# Substitutions in a nanobody against an SRPBCC family protein

The target is an SRPBCC family protein, or possibly one domain of it, from an unclassified Nitrosopumilus. The site lies mostly on its beta strands and adjoining loops, and the binder is a nanobody of 120 residues.

Target sequence: MPRFTVSHAINAKREDVFAAFSDYARYPELAPDYFESVRTRSSRDSVSVTEERIRIGGRSMLITAKHVVRDWLHGIYFVGGDAKGSSIEMSFSERGGMTQIEMSVNLKIMMLRSGAARRDCLRALQLLSGQSSFSL

Starting nanobody: QVQLQESGGGLVQAGGSLRLSCAASGSTDSIVLMGWYRQAPGKEREQVAGIFSLGFTYYADSVKGRFTISRDNDTVYLQMNSLKPEDTAVYYCAALVVTSDASDLATYYWGQGTQVTVSS

Backbone model:
């Protein structure tokens, strides 16, 4: 059951990076190898419920997730479907005029190799960060 | 359900320190974020510090370097150093609960608050 942390630095204001990562409906456009679809079911305040088709470590999954987005933090909690009980948490901090993104991952997936999952999460993070650097 | 019990507030002179505690009880396994908010008279409640379930922390700019949030199991602490009169407020513990029920969004639970007063 993979548990790991990855990080990435991006030359952009934290405000802009955080806002871009908060727009998870665009993840399939930015990182289609990892996010096939994201549909928002409901949203109130800083919490949303989504239905998503995702791929991590070669495993395609249909999940129901709750996104908590606030205070430079973005949590994704797998509340239904595949890998229920998994969590992904991201922290956005300022470092030397750049934005540091740290991602902690806890996946409840039997027989998934950590290295593959970690590599895919890092690649997804880099792809989403590339869009954040300002393609509009 | 989650119940939150705060302690550690009081009166302190500027430059002093206080340590707030918040003990969570009940269905605590679904808590994803715990933290501290404060409300001064005539002002809106604002977040002071928070800690995610996997350990990431957040601090308001006004308290960075002076306040430290930490967690031990279901108890969250706020160490407040170098206190200033503008830190005077009622401090509330909060917990954000995310359940497995997809038809239910997230729920905040709140403590009753503890007064912190910083005199000149």
């Amino acid at each position: 059951m993979p548990r790991f942390t990855v990080s990435h630095a991006i030359n952009a204001k934290r405000e802009d990076v955080f806002a871009a990562f908060s727009d998870y409906a665009r993840y399939p456009e930015l990182a289609p190898d990892y996010f096939e679809s994201v549909r928002t079911r409901s949203s109130r305040d800083s919490v949303s419920v989504t239905e998503e088709r995702i791929r991590i470590g070669g495993r395609s999954m249909l999940i129901t997730a709750k996104h908590v987005v606030r205070d430079w933090l973005h949590g994704i909690y797998f509340v239904g479907g595949d890998a229920k009980g998994s969590s992904i948490e991201m922290s956005f901090s300022e470092r030397g005029g750049m934005t540091q993104i740290e991602m902690s991952v806890n996946l409840k997936i039997m027989m998934l190799r950590s290295g593959a999952a970690r590599r895919d999460c890092l690649r997804a993070l880099q792809l989403l960060s590339g869009q954040s650097s300002f393609s509009l | 359900q989650v119940q939150l019990q705060e302690s550690g507030g009081g009166l302190v002179q500027a430059g002093g320190s206080l340590r707030l505690s918040c003990a969570a009880s009940g269905s605590t396994d679904s808590i994803v974020l715990m933290g501290w908010y404060r409300q001064a008279p005539g002002k809106e409640r604002e977040q002071v510090a928070g800690i995610f379930s996997l350990g990431f922390t957040y601090y308001a700019d006004s308290v960075k370097g002076r306040f430290t949030i930490s967690r031990d199991n279901d108890t969250v602490y706020l160490q407040m150093n170098s206190l200033k009169p503008e830190d005077t407020a009622v401090y509330y513990c909060a917990a954000l609960v995310v359940t497995s029920d997809a038809s239910d969004l997230a729920t905040y639970y709140w403590g009753q608050g503890t007064q912190v007063t910083v005199s000149s």

Nothing here is measured in a lab: the structures are computed, and each effect is judged from the predicted interface. Numbering is sequential along each chain, without an antibody numbering scheme. Every candidate is built from and compared with the working design, the best so far. All substitutions are in the binder.

## F to Y at position 56, T to K at 99, S to G at 100

Q: In CDR2, F56 rests against target E89, S91 and E102 through S104. In CDR3, T99 makes a backbone hydrogen bond to target K66, and S100 grazes target V79 and K84. What happens when all three change?

A: Predicted binding weakens sharply, so the starting design stays. The candidate cannot be placed reliably on the target, leaving no contacts to explain why.

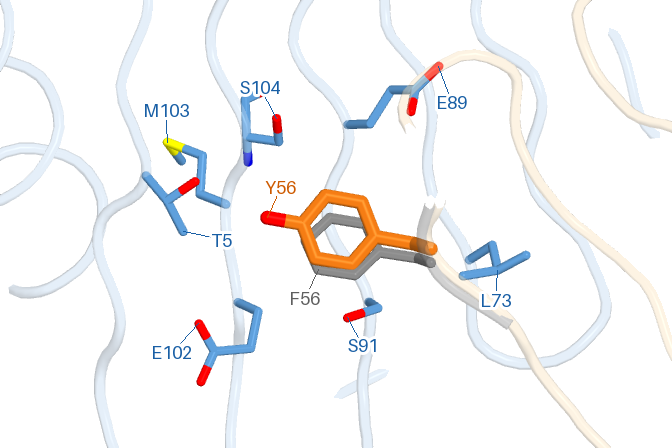
F to Y at position 56 near target E89, S91 and S104, with the old side chain gray, the new one orange and target residues blue. Here and below, any dashes link polar atoms that lie close in one sampled model; the description keeps to bonds found in a majority of the models.

## F to N at position 56

Q: F56 lays its ring across a largely polar patch that includes target E89, S91 and S104. How does a small amide fare?

A: It is predicted to strengthen binding and enters the working design. N56 hydrogen-bonds to target S104, while binder L54 gains contact with target N106. A smaller side chain probably fits this patch more easily.

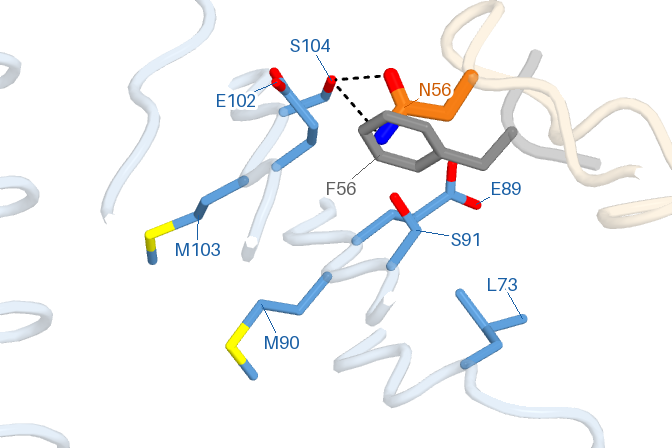
F to N at position 56, with target E89, S91 and S104.

## V to Y at position 98, Y to H at 108

Q: In CDR3, V98 touches target K66 and Y77, and Y108 hydrogen-bonds to target R70 and D71. What does this pair do?

A: It is predicted to weaken binding greatly and is dropped. Y98 reaches target V79 as well, while H108 keeps R70 but loses D71. Crowding at 98 or the lost bond could be responsible.

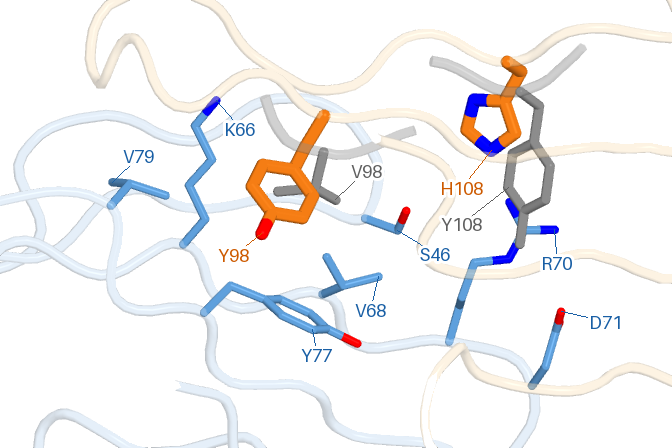
V to Y at position 98 and Y to H at 108, with target K66, R70, D71 and Y77.

## S to L at position 53, D to R at 104

Q: S53 in CDR2 hydrogen-bonds to target E89, and D104 in CDR3 bonds to target K66 through the backbone. What follows from replacing both?

A: Predicted binding strengthens, and both substitutions are carried forward. L53 lies against target Y77 and has a backbone bond to E89, while R104 retains the backbone bond to K66. Leucine covering an aromatic ring is a plausible gain, though neither substitution is tested alone.

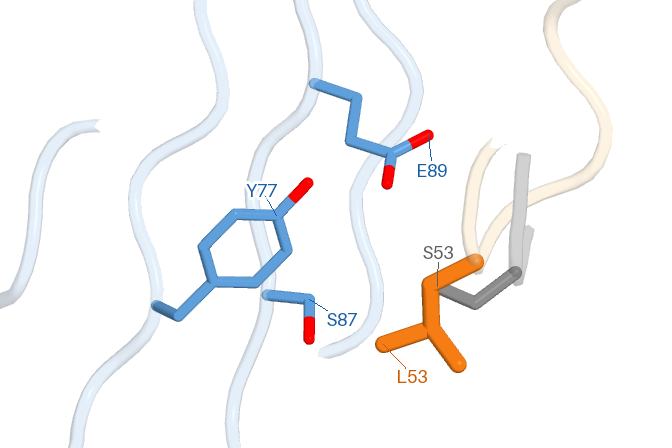
S to L at position 53, with target Y77, S87 and E89.

## V to K at position 32, T to V at 99, L to F at 105

Q: V32 in CDR1 touches target Y77, T99 bonds to target K66 through the backbone, and L105 in CDR3 meets target R44, V47 and S48. How does this candidate compare?

A: A large weakening is predicted, and it is discarded. K32 and V99 keep the old contacts, but F105 shifts toward target S42 and S43, and binder L53 leaves Y77. Disturbed packing around Y77 may contribute.

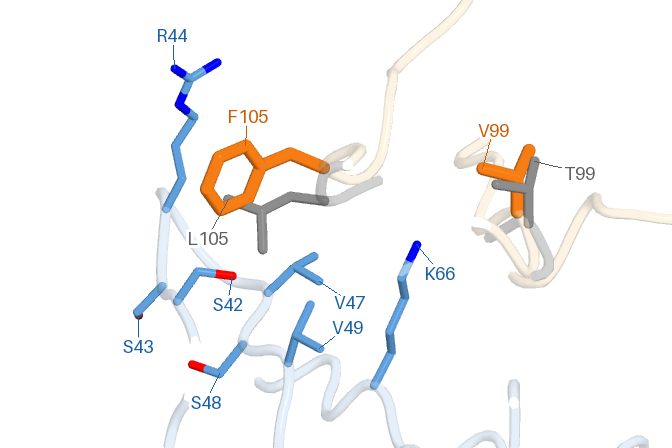
L to F at position 105 and T to V at 99, with target R44, V47 and K66.

## N to R at position 56, S to G at 100, Y to R at 108

Q: N56 now hydrogen-bonds to target E89 and S91, S100 skims target V79 and K84, and Y108 bonds to target S46 and R70. What do two arginines and a glycine bring?

A: They are predicted to weaken binding and are not kept. R56 trades its bonds for one to target S104, and G100 makes hardly any contact. R108 puts a positive charge beside target R70, so repulsion is a likely contributor.

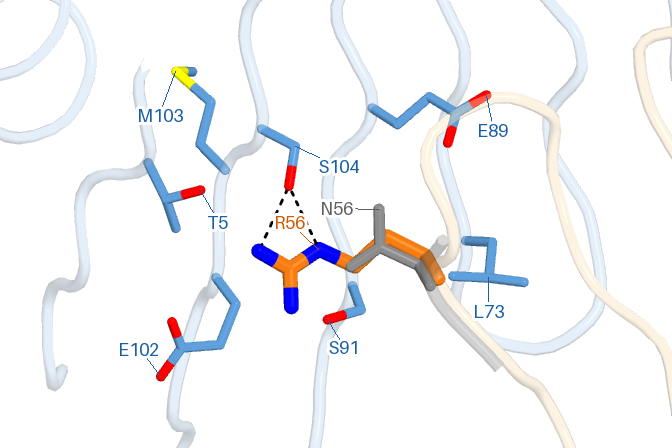
N to R at position 56, with target E89, S91, E102 and S104.

## T to S at position 99

Q: T99 holds target K66 by a backbone hydrogen bond. Does its methyl group matter?

A: Predicted binding is essentially unchanged, and T99 stays. Serine makes the same bond, presumably because it needs no methyl group.

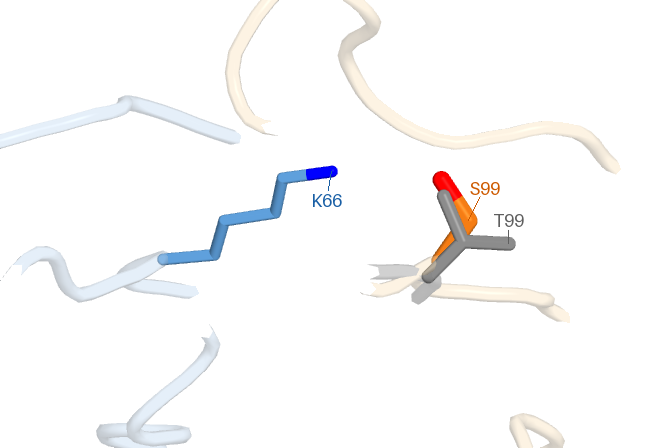
T to S at position 99, with target K66.

## N to G at position 56, A to G at 102, L to G at 105

Q: N56 bonds to target E89 and S91, A102 in CDR3 brushes target V49 and its neighbors, and L105 meets target R44, V47 and S48. What if all become glycine?

A: The candidate is predicted to bind far more weakly and is set aside. G56 has no lasting contact, the other glycines only graze the target, and binder L53 and L96 lose packing. Lost contacts and looser loops could both contribute.

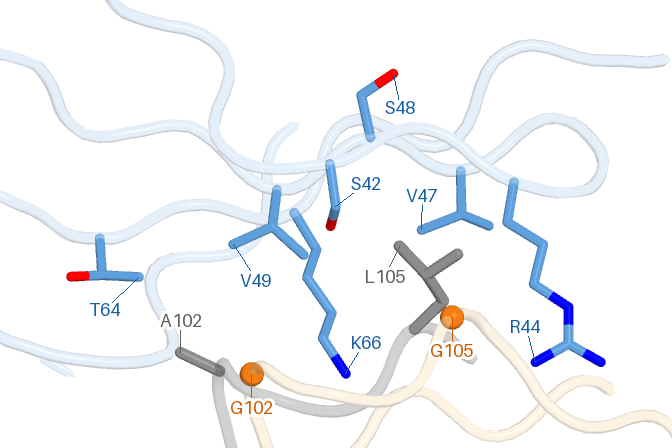
L to G at position 105 and A to G at 102, with target R44, V47 and V49.

## L to H at position 54

Q: L54 in CDR2 nestles among target S87, E89, S104, V105 and N106, with a backbone bond to E89. How does histidine do here?

A: This substitution alone is predicted to weaken binding severely, so L54 stays. H54 adds hydrogen bonds to target S87 and the S104 backbone but loses N106, while binder L53 and N56 also give up contacts. Leucine's shape seems to matter more than extra hydrogen bonds.

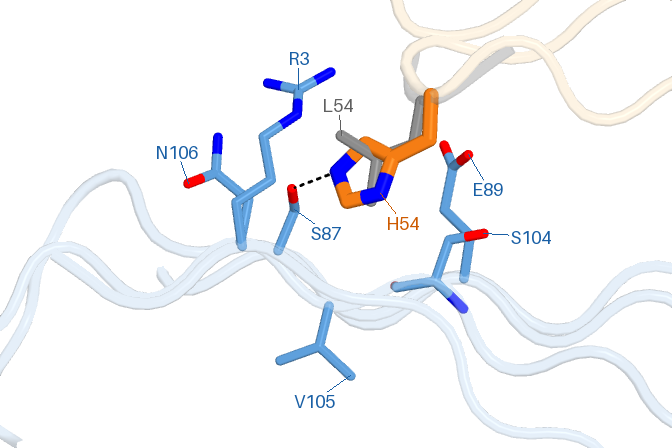
L to H at position 54, with target S87, E89, S104 and N106.

## V to L at position 98, A to D at 106, Y to E at 108

Q: Within CDR3, V98 touches target K66, A106 touches target V47, and Y108 bonds to target S46 and R70. What is the combined effect?

A: Stronger binding is predicted, and all three join the working design. L98 spans target V47, K66, V68 and Y77, D106 forms a salt bridge with K66, and E108 forms one with R70. The substitutions seem to suit a hydrophobic patch edged with positive charge, though their shares cannot be separated.

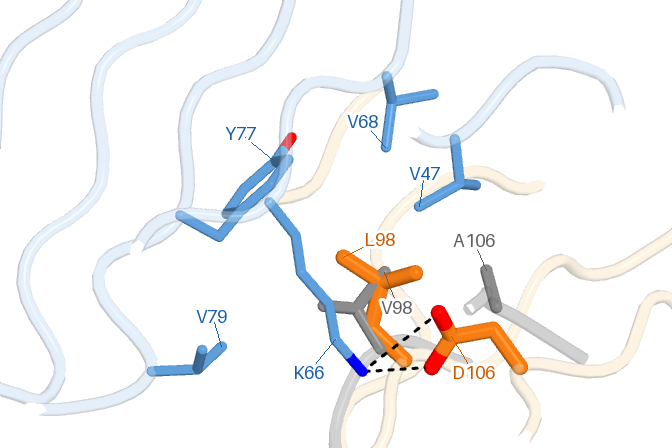
V to L at position 98 and A to D at 106, with target V47, K66, V68 and Y77.

## V to S at position 32, Y to F at 58, L to V at 98

Q: V32 touches target Y77, Y58 in CDR2 rests on target D71, W72 and L73, and L98 spans target V47, K66, V68 and Y77. What comes of trimming each?

A: Predicted binding weakens, and the working design stands. S32 and F58 keep their partners, but V98 no longer reaches V47 or V68, which may explain the decline.

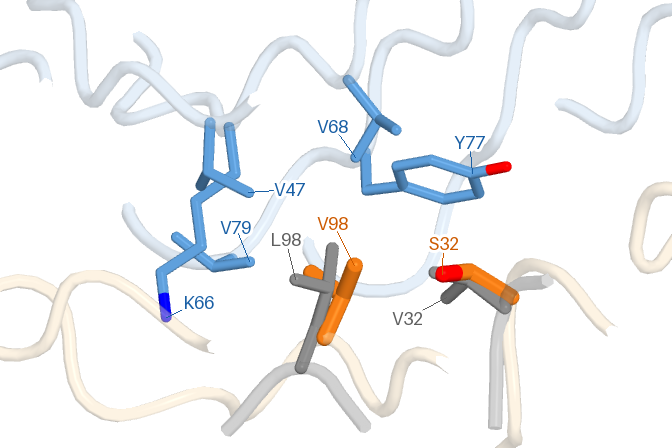
L to V at position 98 and V to S at 32, with target V47, V68 and Y77.

## L to Y at position 54, T to I at 57, L to F at 98

Q: L54 contacts target S87, E89 and S104 through N106, T57 in CDR2 brushes target L73 and S91, and L98 covers the patch around target V68. How do larger side chains fare?

A: They are predicted to weaken binding greatly and are left behind. I57 and F98 keep the old partners, whereas Y54 loses S104 through N106. As with histidine, a ring seems to fit poorly at 54.

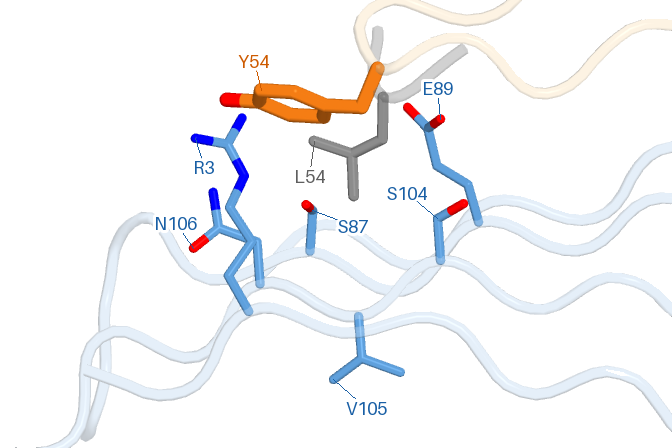
L to Y at position 54, with target S87, E89, S104 and N106.

## L to G at position 105

Q: L105 now leans only on target R44. What does removing its side chain do?

A: Little changes in predicted binding, and L105 is retained. G105 scarcely reaches R44, suggesting that this contact is dispensable in the present design.

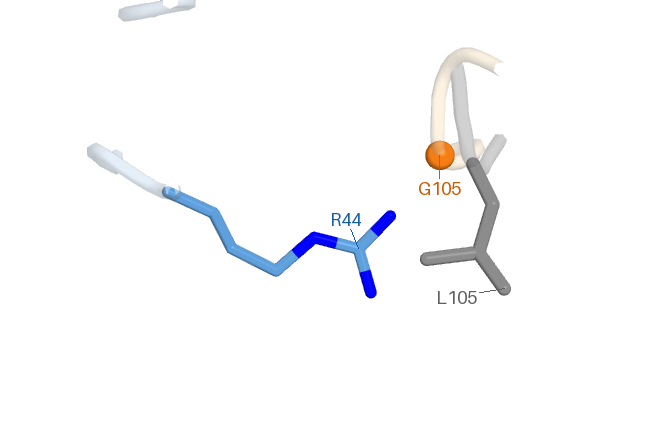
L to G at position 105, with target R44.

## S to Q at position 100

Q: S100 lightly touches target V79 and K84. Does a longer polar side chain make a difference?

A: The prediction is for similar binding, so S100 stays. Q100 gains a backbone hydrogen bond to K84, which apparently adds little.

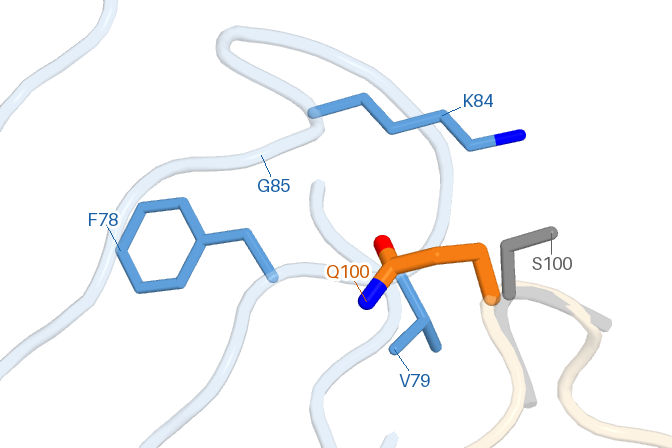
S to Q at position 100, with target V79 and K84.

## Y to F at position 58

Q: Y58 lies against target D71, W72 and L73. What happens without its hydroxyl?

A: Predicted binding holds steady, and Y58 remains. F58 keeps the same partners, so the ring seems sufficient. This points to positions 32 or 98 as the source of the earlier decline that included this substitution.

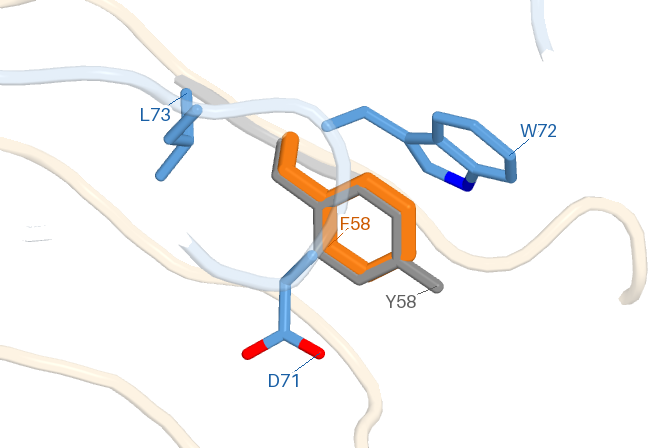
Y to F at position 58, with target D71, W72 and L73.

## L to V at position 33, L to F at 54, L to F at 98

Q: L33 in CDR1 touches target R70, L54 reaches target S104 through N106, and L98 covers target V47, K66, V68 and Y77. What results from replacing these leucines?

A: Predicted binding falls steeply, and the candidate is dropped. V33 loses R70, F54 loses S104 through N106, and F98 loses V47 and V68. Any of these could contribute, although every candidate with a ring at 54 shows a large predicted loss.

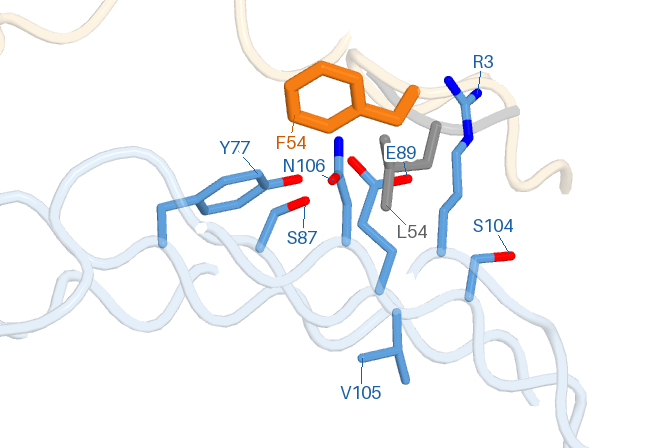
L to F at position 54, with target S87, E89, S104 and N106.

## F to V at position 52, N to L at 56

Q: F52 in CDR2 contacts target V68, L73 through G75 and E89, while N56 hydrogen-bonds to target S91, S104 and the E102 backbone. How does an aliphatic pair compare?

A: Binding is predicted to be about equal, and the working design is unchanged. V52 keeps only L73 and E89, and L56 replaces hydrogen bonds with packing on the same patch. Both may be tolerated, or their effects may cancel.

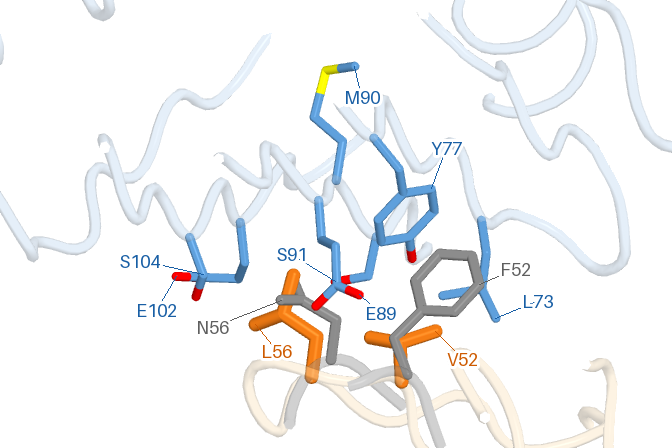
N to L at position 56 and F to V at 52, with target L73, E89, S91 and S104.

## The final design and what the target wants

The best design overall carries S to L at position 53, F to N at 56, V to L at 98, D to R at 104, A to D at 106 and Y to E at 108. Its interface is modelled confidently, and it is predicted to bind much more strongly than the start.

Final nanobody: QVQLQESGGGLVQAGGSLRLSCAASGSTDSIVLMGWYRQAPGKEREQVAGIFLLGNTYYADSVKGRFTISRDNDTVYLQMNSLKPEDTAVYYCAALVLTSDASRLDTEYWGQGTQVTVSS

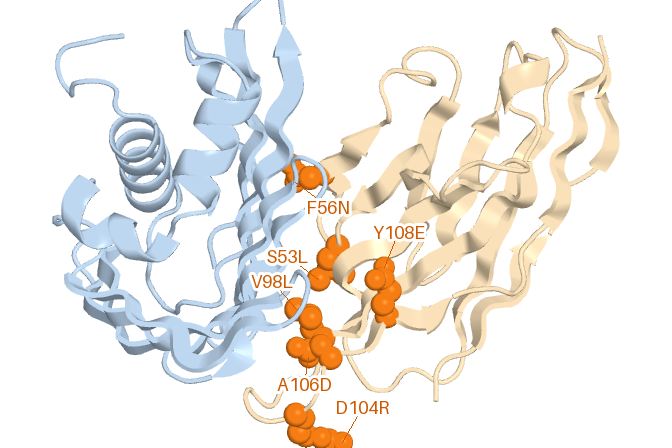
The whole final complex, with the target pale blue, the binder pale orange and side chains that differ from the start as orange spheres.

In CDR2, the predictions favor leucine at 54, reaching target S104 through N106, and a compact residue at 56: asparagine, or possibly leucine. They also favor leucine at 53 against target Y77, tested only together with arginine at 104. Either tyrosine or phenylalanine serves at 58.

In CDR3, they favor a combination of leucine at 98, over target V47, V68 and Y77, with acidic residues at 106 and 108 facing target K66 and R70. Backbone bonds from binder 99 and 101 also hold K66. Positions 99, 100 and 105 each tolerate the single substitution tried.

The clearest thing to avoid, by these predictions, is a ring at 54. Aromatic residues at 98, a positive charge at 108 and several glycines at once also look unfavorable, though that evidence comes only from combined substitutions.